# Mutating a minibinder against a Chitinophaga transcriptional regulator

The target is a transcriptional regulator from Chitinophaga, possibly a single domain of it.

Target sequence: MEKYKIERDLHLFYVKASSFPMGVGAAFQQLHALIPDAGKRTAYGISHPDGPQGIVYKAAVEEAFPGEGAEKGCETFLVKKGEYLSEVLTDWKKDESSVGRTFQELLRQSETGPGGYCLEIYSNPTDVRCLVVPTA

Starting binder: GGSSESRREEIEEMLKGMEEQMEQLKKMIRELKASDDEDDDELLMLYMILYYILYFWYQYFKRLLQ

The two are predicted to dock like this:
Amino acid sequence: MEKYKIERDLHLFYVKASSFPMGVGAAFQQLHALIPDAGKRTAYGISHPDGPQGIVYKAAVEEAFPGEGAEKGCETFLVKKGEYLSEVLTDWKKDESSVGRTFQELLRQSETGPGGYCLEIYSNPTDVRCLVVPTA
Amino acid sequence: GGSSESRREEIEEMLKGMEEQMEQLKKMIRELKASDDEDDDELLMLYMILYYILYFWYQYFKRLLQ
């Protein structure tokens, strides 16, 4: 368990999944179709509760320039700079139980209310950093 | 009061939905592992992450009922 520093505000734009969890894959595919170089960008996942709709998931990338999201017809999401509780999931195939332990530890230490969200940072194909961001 | 019990019932209904979604994800993960197709590794990782995101929020809402 560690604190991870987001050094500057991240201005993301996203495709909202039509359902959670089943629509998440399609949301990333739609995002990649909008951006020819999507495979070269860090992907982000944003999840939070939204009343009776359950969990909302947003498949995102950072804007390469101000207004890119609007240009693509997408909504935007601001991740504020700060230090957040996080865990990195590495080499998950060797120890799948570590994934569960990671999220249980994040849950135990989190004091985030319903206004917070989870952020995944997919910086490479095998690793993901998961953060819990408290209410903005 | 009425709004407090309505919120509890809403949370309980949401938890039931999440349980079904977790079982569905477990089945999908099991099927991907059985195929042992290297082309599915990224999808398998995604589904495992989604399962534990769902588990995280499930446990969060269960705490609200206590």
């Amino acid at each position: 368990m560690e604190k991870y520093k987001i050094e500057r505000d991240l201005h993301l734009f996203y495709v909202k999944a039509s359902s959670f969890p089943m629509g998440v894959g399609a949301a990333f595919q739609q995002l990649h179709a909008l951006i020819p170089d999507a495979g070269k960008r860090t992907a982000y996942g944003i999840s939070h509760p939204d009343g009776p709709q359950g969990i909302v998931y947003k498949a995102a990338v950072e804007e390469a320039f101000p207004g890119e999201g609007a240009e693509k017809g997408c909504e935007t999401f601001l991740v504020k700079k700060g230090e957040y509780l996080s865990e990195v999931l590495t080499d998950w195939k060797k120890d799948e139980s570590s994934v569960g332990r990671t999220f249980q530890e994040l849950l135990r230490q989190s004091e985030t209310g319903p206004g917070g969200y989870c952020l995944e940072i997919y910086s490479n194909p095998t690793d993901v950093r998961c953060l819990v961001v408290p209410t903005a | 009061g009425g709004s407090s019990e309505s919120r509890r019932e809403e949370i309980e209904e949401m938890l039931k939905g999440m349980e079904e979604q977790m079982e569905q994800l477990k089945k999908m993960i099991r099927e991907l592992k059985a195929s042992d197709d290297e082309d599915d590794d990224e999808l398998l990782m995604l589904y495992m992450i989604l399962y534990y995101i769902l588990y995280f929020w499930y446990q969060y809402f269960k705490r609200l009922l206590q």

Every structure here is computed, and every statement about binding is a prediction from a modeled interface, not a measurement.

## The second helix and its nonpolar contacts

Trial 1 puts arginine in place of the binder's Phe56 and scores below the template, meaning the best design so far, here the starting binder. Phe56, on the second helix, rests against target Leu107, Cys118 and Val132. Arginine keeps Leu107 and hydrogen bonds to target Ser110 and Thr112, but leaves Cys118 and Val132. The polar bonds apparently do not repay the lost nonpolar packing.

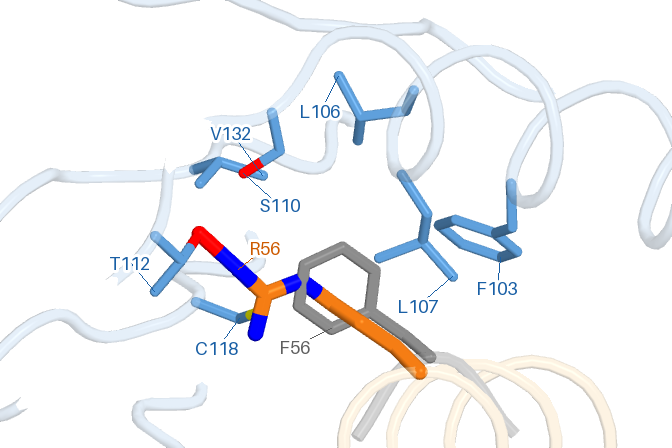
Arginine (orange, new) in place of Phe56 (gray, old), with target residues in blue, including Leu107, Ser110, Thr112, Cys118 and Val132. Only one of the repeated predictions is pictured each time, with dashes for its possible hydrogen bonds; a bond that most other predictions lack is treated as absent in the text.

Trial 2, tryptophan in place of Leu54, scores about level with the template and is not kept. Either side chain lies against target Phe20. Contacts appear elsewhere, including binder Met14 with target Gly51 and binder Tyr47 with target Pro21, yet they bring no predicted benefit.

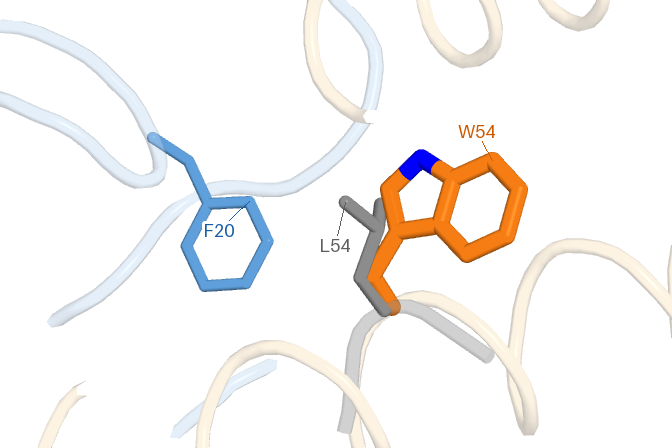
Tryptophan in place of Leu54, beside target Phe20.

Trial 3 combines glycine in place of Met45 with leucine in place of Met48, a pair predicted to be harmless but not adopted. Met45 touches target Trp92, Pro125 and Thr126, whereas glycine offers only a backbone hydrogen bond to Trp92. Leu48 retains target Glu96 but gives up Trp92 and Val99, and binder Asp41 loses its salt bridge to target Lys93. Binder Ile49 now reaches Trp92, which may partly compensate.

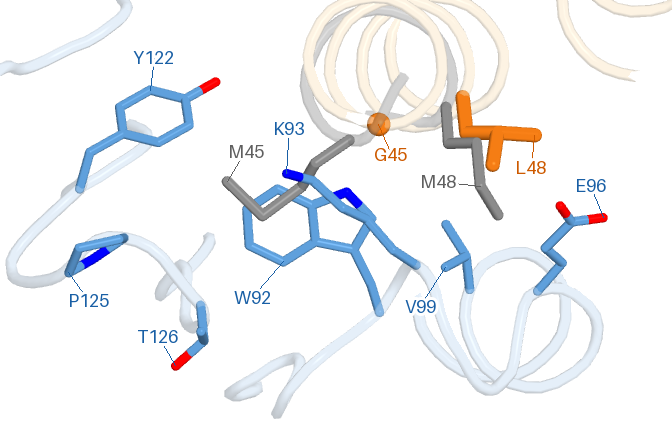
Glycine in place of Met45 and leucine in place of Met48, with target Trp92, Glu96, Val99 and Pro125.

In trial 4, isoleucine in place of Phe56 and tryptophan in place of Phe61 together underperform in silico. Ile56 stays on target Leu107 but exchanges Cys118 and Val132 for Phe103, Leu106 and Pro114. Position 61 meets target Pro49 with either ring. The departure from Cys118 and Val132 echoes trial 1 and makes position 56 the likelier cause, though neither mutation is tested alone.

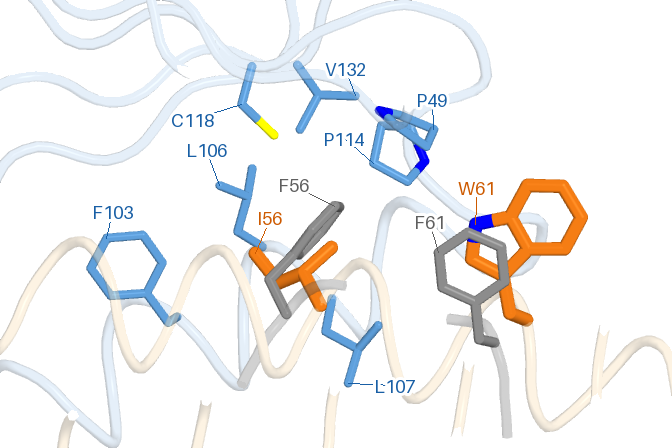
Isoleucine in place of Phe56 and tryptophan in place of Phe61, with target Pro49, Phe103, Leu107, Cys118 and Val132.

Trial 5 introduces leucine in place of Met45 and is predicted to stabilize the complex, so Leu45 enters the template. Leucine keeps the contact with target Trp92 and lets go of the loop residues Pro125 and Thr126. A smaller footprint does not itself explain the gain. Leucine has fewer rotatable bonds than methionine, so it may sacrifice less freedom in settling against the indole ring.

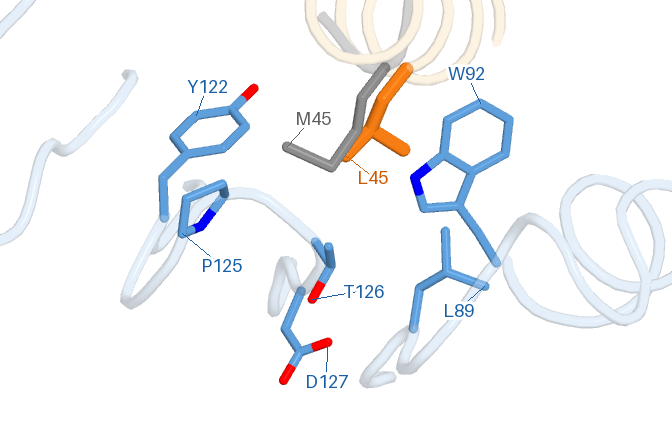
Leucine in place of Met45, with target Leu89, Trp92, Pro125 and Thr126.

## The aromatic end of the second helix

With phenylalanine in place of both Leu44 and Tyr60, trial 6 scores below the new template. Phe44 keeps target Trp92 and adds Glu96, while binder Met48 loses its hold on Trp92. Tyr60 rests on target Pro49 in this template, but Phe60 only grazes Pro49, Gly113 and Pro114. Either crowding near Trp92 or looser seating of the ring at 60 could be responsible.

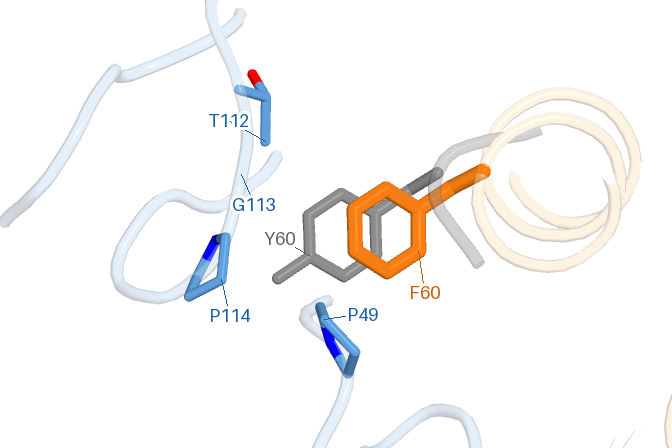
Phenylalanine in place of Tyr60, with target Pro49, Thr112, Gly113 and Pro114.

Trial 7, methionine in place of Phe56, is predicted to be harmful. The template's ring touches target Leu107, Thr112, Cys118 and Val132. Methionine lies instead along the target helix bearing Phe103, Leu106 and Leu107, and binder Ile53 parts from target Phe20. Hydrophobicity alone seems insufficient here, since a flexible chain does not bridge the target's helix and strands as the flat ring does.

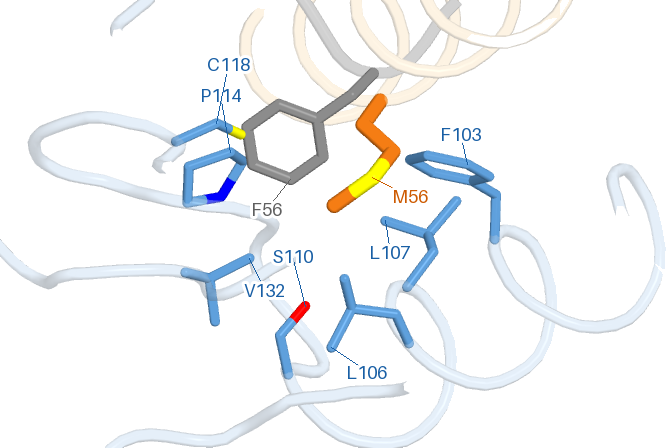
Methionine in place of Phe56, with target Phe103, Leu106, Leu107, Cys118 and Val132.

Trial 8 pairs arginine in place of Glu10 with glycine in place of Tyr60, and it underperforms in silico. Position 10, on the first helix, has no lasting contact with the target in either form. Gly60 forfeits target Pro49, and binder Trp57 loses a hydrogen bond to target Ser47. Glycine is the more plausible cause, as it removes a ring and tends to weaken helices, but the mutations are not separated.

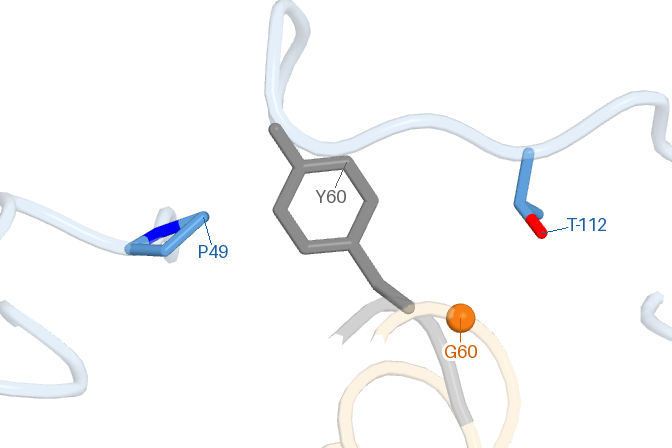
Glycine in place of Tyr60, with target Pro49 and Thr112.

Lysine in place of Phe56, in trial 9, is predicted to destabilize the complex. Its chain preserves contact with target Leu107, Cys118 and Val132 and hydrogen bonds to Thr112, although binder Trp57 again loses its bond to target Ser47. Reaching the same neighbors is evidently not enough. Burying a charge probably carries a cost, and all the replacements tried at 56 lack the aromatic ring.

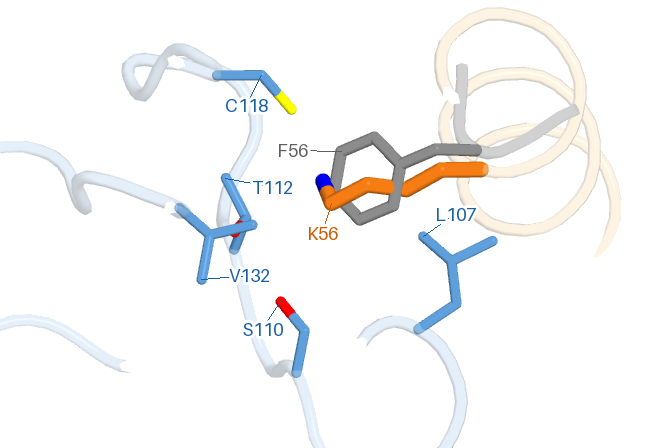
Lysine in place of Phe56, with target Leu107, Thr112, Cys118 and Val132.

Trial 10 puts phenylalanine in place of Trp57 and scores below the template. Tryptophan sits among target Ser47, His48, Pro49, Ile55, Tyr117 and Cys118, with a hydrogen bond to Ser47. Phenylalanine keeps most of these neighbors but loses Tyr117 and the bond. This suggests that the site rewards the indole's size, its NH donor, or both.

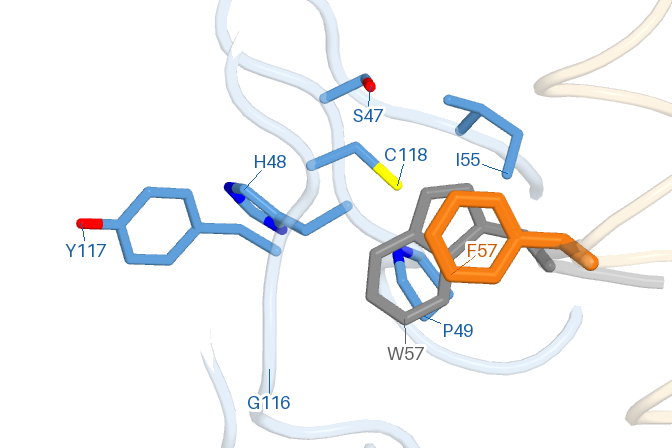
Phenylalanine in place of Trp57, with target Ser47, His48, Pro49, Ile55 and Tyr117.

## Around the target's Pro21 and Pro125 loops

Trial 11 combines valine in place of Leu50 with arginine in place of Tyr55. It outperforms the template in silico, and both mutations are carried forward. Val50 keeps target Pro21 and Val24, leaves Tyr57 and gains Phe20. Binder position 55 only skims target Leu107, with arginine also brushing Gln104.

Nearby, binder Leu46 now meets target Tyr122, and binder Tyr47 hydrogen bonds to the backbone of target Met22 and Gly25. Valine may let the helix seat more snugly, though the gain belongs to the pair.

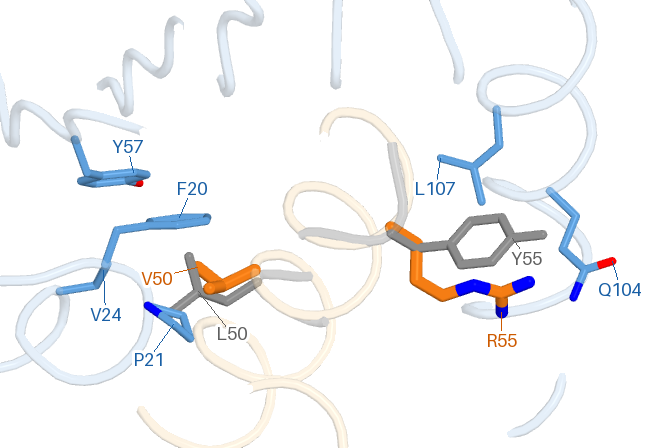
Valine in place of Leu50 and arginine in place of Tyr55, with target Phe20, Pro21, Val24, Tyr57, Gln104 and Leu107.

Trial 12, glutamate in place of Gln21, is predicted to be harmless, and the template stands. This first-helix position leans on target Pro21 either way. The side chains are nearly the same shape, and the contact appears indifferent to the added charge.

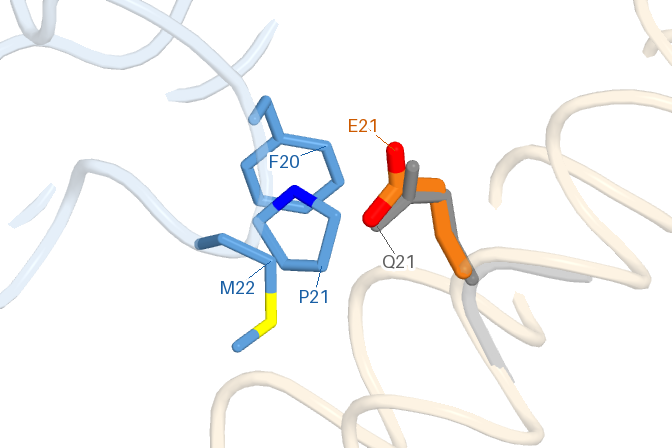
Glutamate in place of Gln21, with target Phe20, Pro21 and Met22.

In trial 13, arginine in place of Glu42 makes little difference in silico and is not retained. Glu42, early in the second helix, lies against target Pro125, which arginine only brushes. Tolerance of a charge reversal suggests that this peripheral contact contributes little.

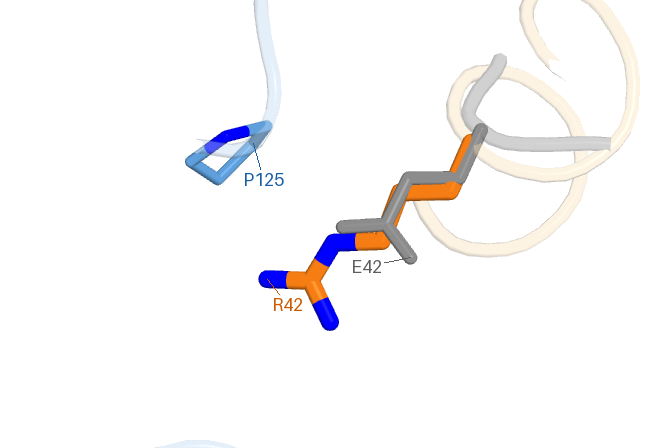
Arginine in place of Glu42, beside target Pro125.

Trial 14 has alanine in place of Leu25 and glutamate in place of Gln59, a combination predicted to be harmful. Leu25, on the first helix, covers target Pro21, which alanine can hardly reach. Position 59 loses an already faint contact with target Leu107. Binder Leu46 also separates from target Tyr122, and binder Ile53 from target Phe20 and Cys118. Leu25 may help position the second helix, but the glutamate could also contribute.

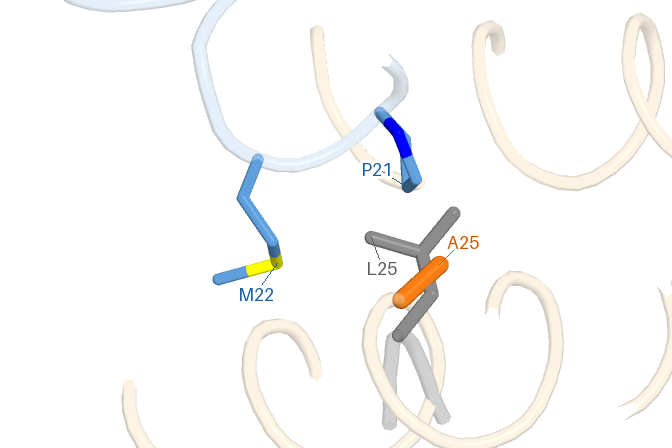
Alanine in place of Leu25, with target Pro21 and Met22.

With alanine in place of Gly17 and glutamate in place of Gln21, trial 15 scores on a par with the template, which stays unchanged. Position 17 makes no persistent target contact, and Glu21 again keeps target Pro21. Alanine generally favors helices more than glycine does, but no advantage shows in the predicted binding.

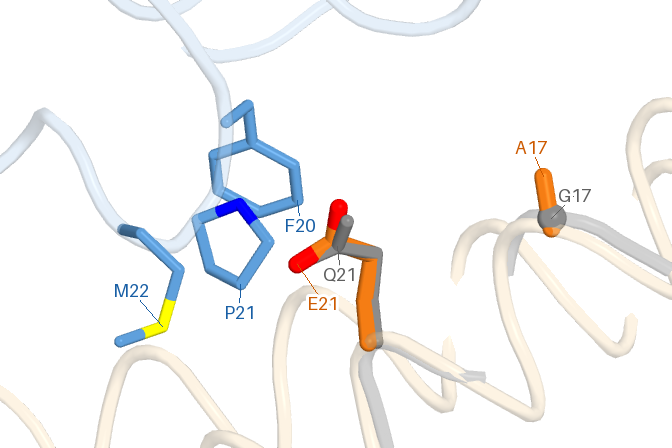
Alanine in place of Gly17 and glutamate in place of Gln21, with target Phe20, Pro21 and Met22.

Trial 16 puts alanine in place of Leu25 and leucine in place of Val50, and scores far below the template. Ala25 again makes only glancing contact with target Pro21. Leu50 keeps valine's neighbors and adds target Tyr57, but binder Leu46 loses target Tyr122 and binder Tyr47 loses its hydrogen bond and packing with target Gly25. Part of the arrangement from trial 11 is thus undone. The drop exceeds that of trial 14, which shares Ala25, hinting that valine suits position 50 better than leucine.

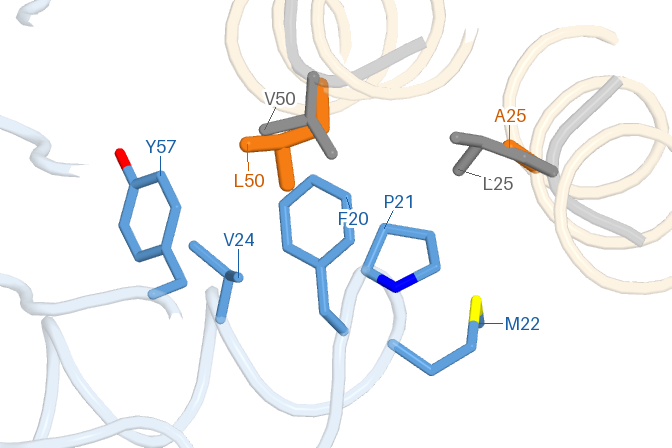
Alanine in place of Leu25 and leucine in place of Val50, with target Phe20, Pro21, Val24 and Tyr57.

Isoleucine in place of Val50, in trial 17, is predicted to be harmless, and valine stays. Ile50 retains target Phe20, Pro21 and Val24 and reaches Tyr57 just as leucine does, so touching Tyr57 is unlikely to be a liability in itself. The contacts of binder Leu46 and Tyr47 survive. Valine and isoleucine both branch at the beta carbon, and that shape may matter more here than size.

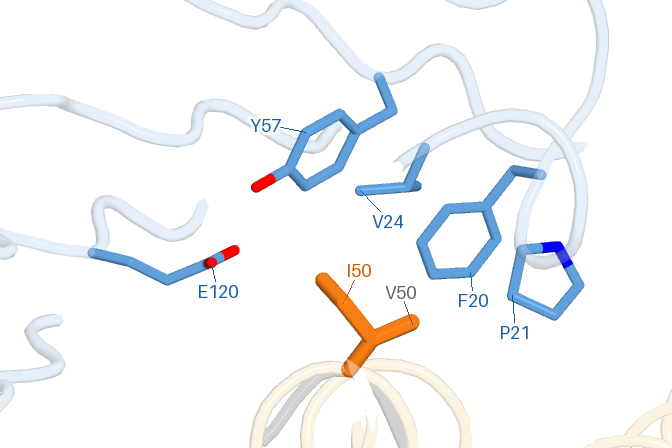
Isoleucine in place of Val50, with target Phe20, Pro21, Val24, Tyr57 and Glu120.

## The flanks of the second helix

Trial 18 brings phenylalanine in place of Tyr47 and tyrosine in place of Phe61. It roughly matches the template in silico and is not adopted. Lacking the hydroxyl, Phe47 loses the hydrogen bonds to the backbone of target Met22 and Gly25 and only grazes Pro21 and Gly25. Tyr61 keeps target Ile55 but leaves Pro49. Unless the mutations offset each other, those bonds seem dispensable, which cautions against crediting them for trial 11.

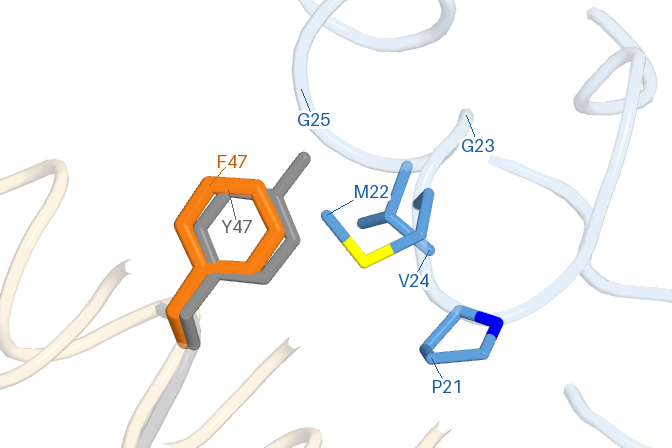
Phenylalanine in place of Tyr47, with target Pro21, Met22 and Gly25.

Trial 19, isoleucine in place of Leu44, is predicted neither to stabilize nor to destabilize the complex, so leucine remains. Both isomers rest on target Trp92, whose broad ring seems to accept either branching pattern. A new contact between binder Leu25 and target Met22 brings no evident gain.

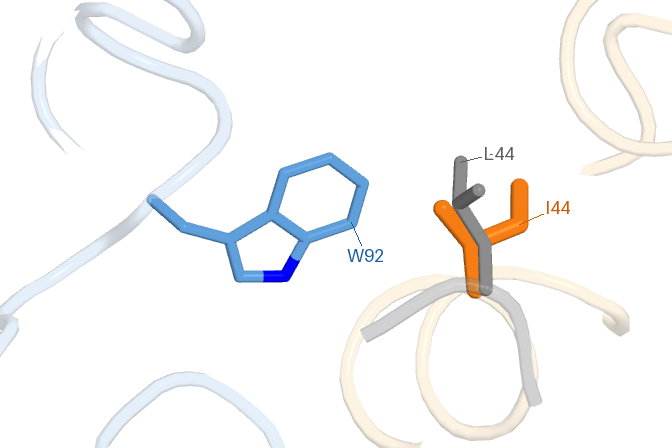
Isoleucine in place of Leu44, beside target Trp92.

## The whole interface

The best design is the template from trial 11, with leucine in place of Met45, valine in place of Leu50 and arginine in place of Tyr55. It scores far above the starting binder, and its interface is modeled with confidence.

Best design: GGSSESRREEIEEMLKGMEEQMEQLKKMIRELKASDDEDDDELLLLYMIVYYILRFWYQYFKRLLQ

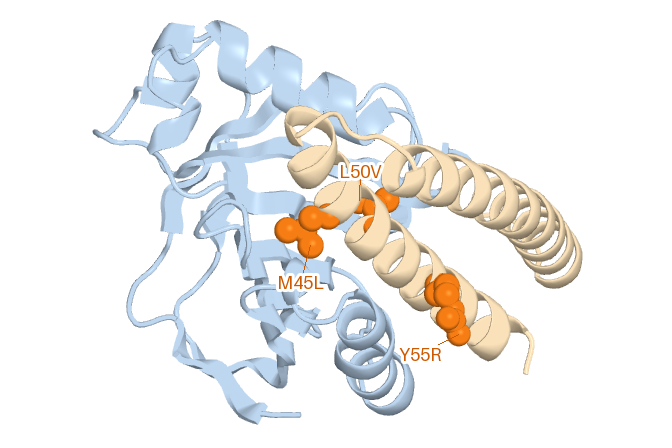
The whole final complex, with the target pale blue, the binder pale orange and the side chains that differ from the start as orange spheres.

The predictions favor a binder whose second helix presents a long, mostly nonpolar face. The clearest preferences are phenylalanine at 56, between target Leu107, Cys118 and Val132, and tryptophan at 57, hydrogen bonded to target Ser47. Leucine is preferred over methionine at 45, against target Trp92.

With less certainty, because the evidence comes largely from paired mutations, they favor valine or isoleucine at 50 against target Phe20, Pro21 and Val24, leucine at 25 over Pro21, and tyrosine at 60 beside Pro49. Arg55 belongs to the best design, but its own contribution is unknown. Binder positions 17, 21, 42 and 54 tolerate the mutations tried, and 44 accepts either leucine or isoleucine.

The predictions argue against charged or aliphatic side chains at 56, a smaller ring at 57 and, probably, leucine at 50 or trimming 25 and 60. Extra contacts and hydrogen bonds do not reliably improve predicted binding; this target appears to reward side chains whose shapes fit its nonpolar surfaces.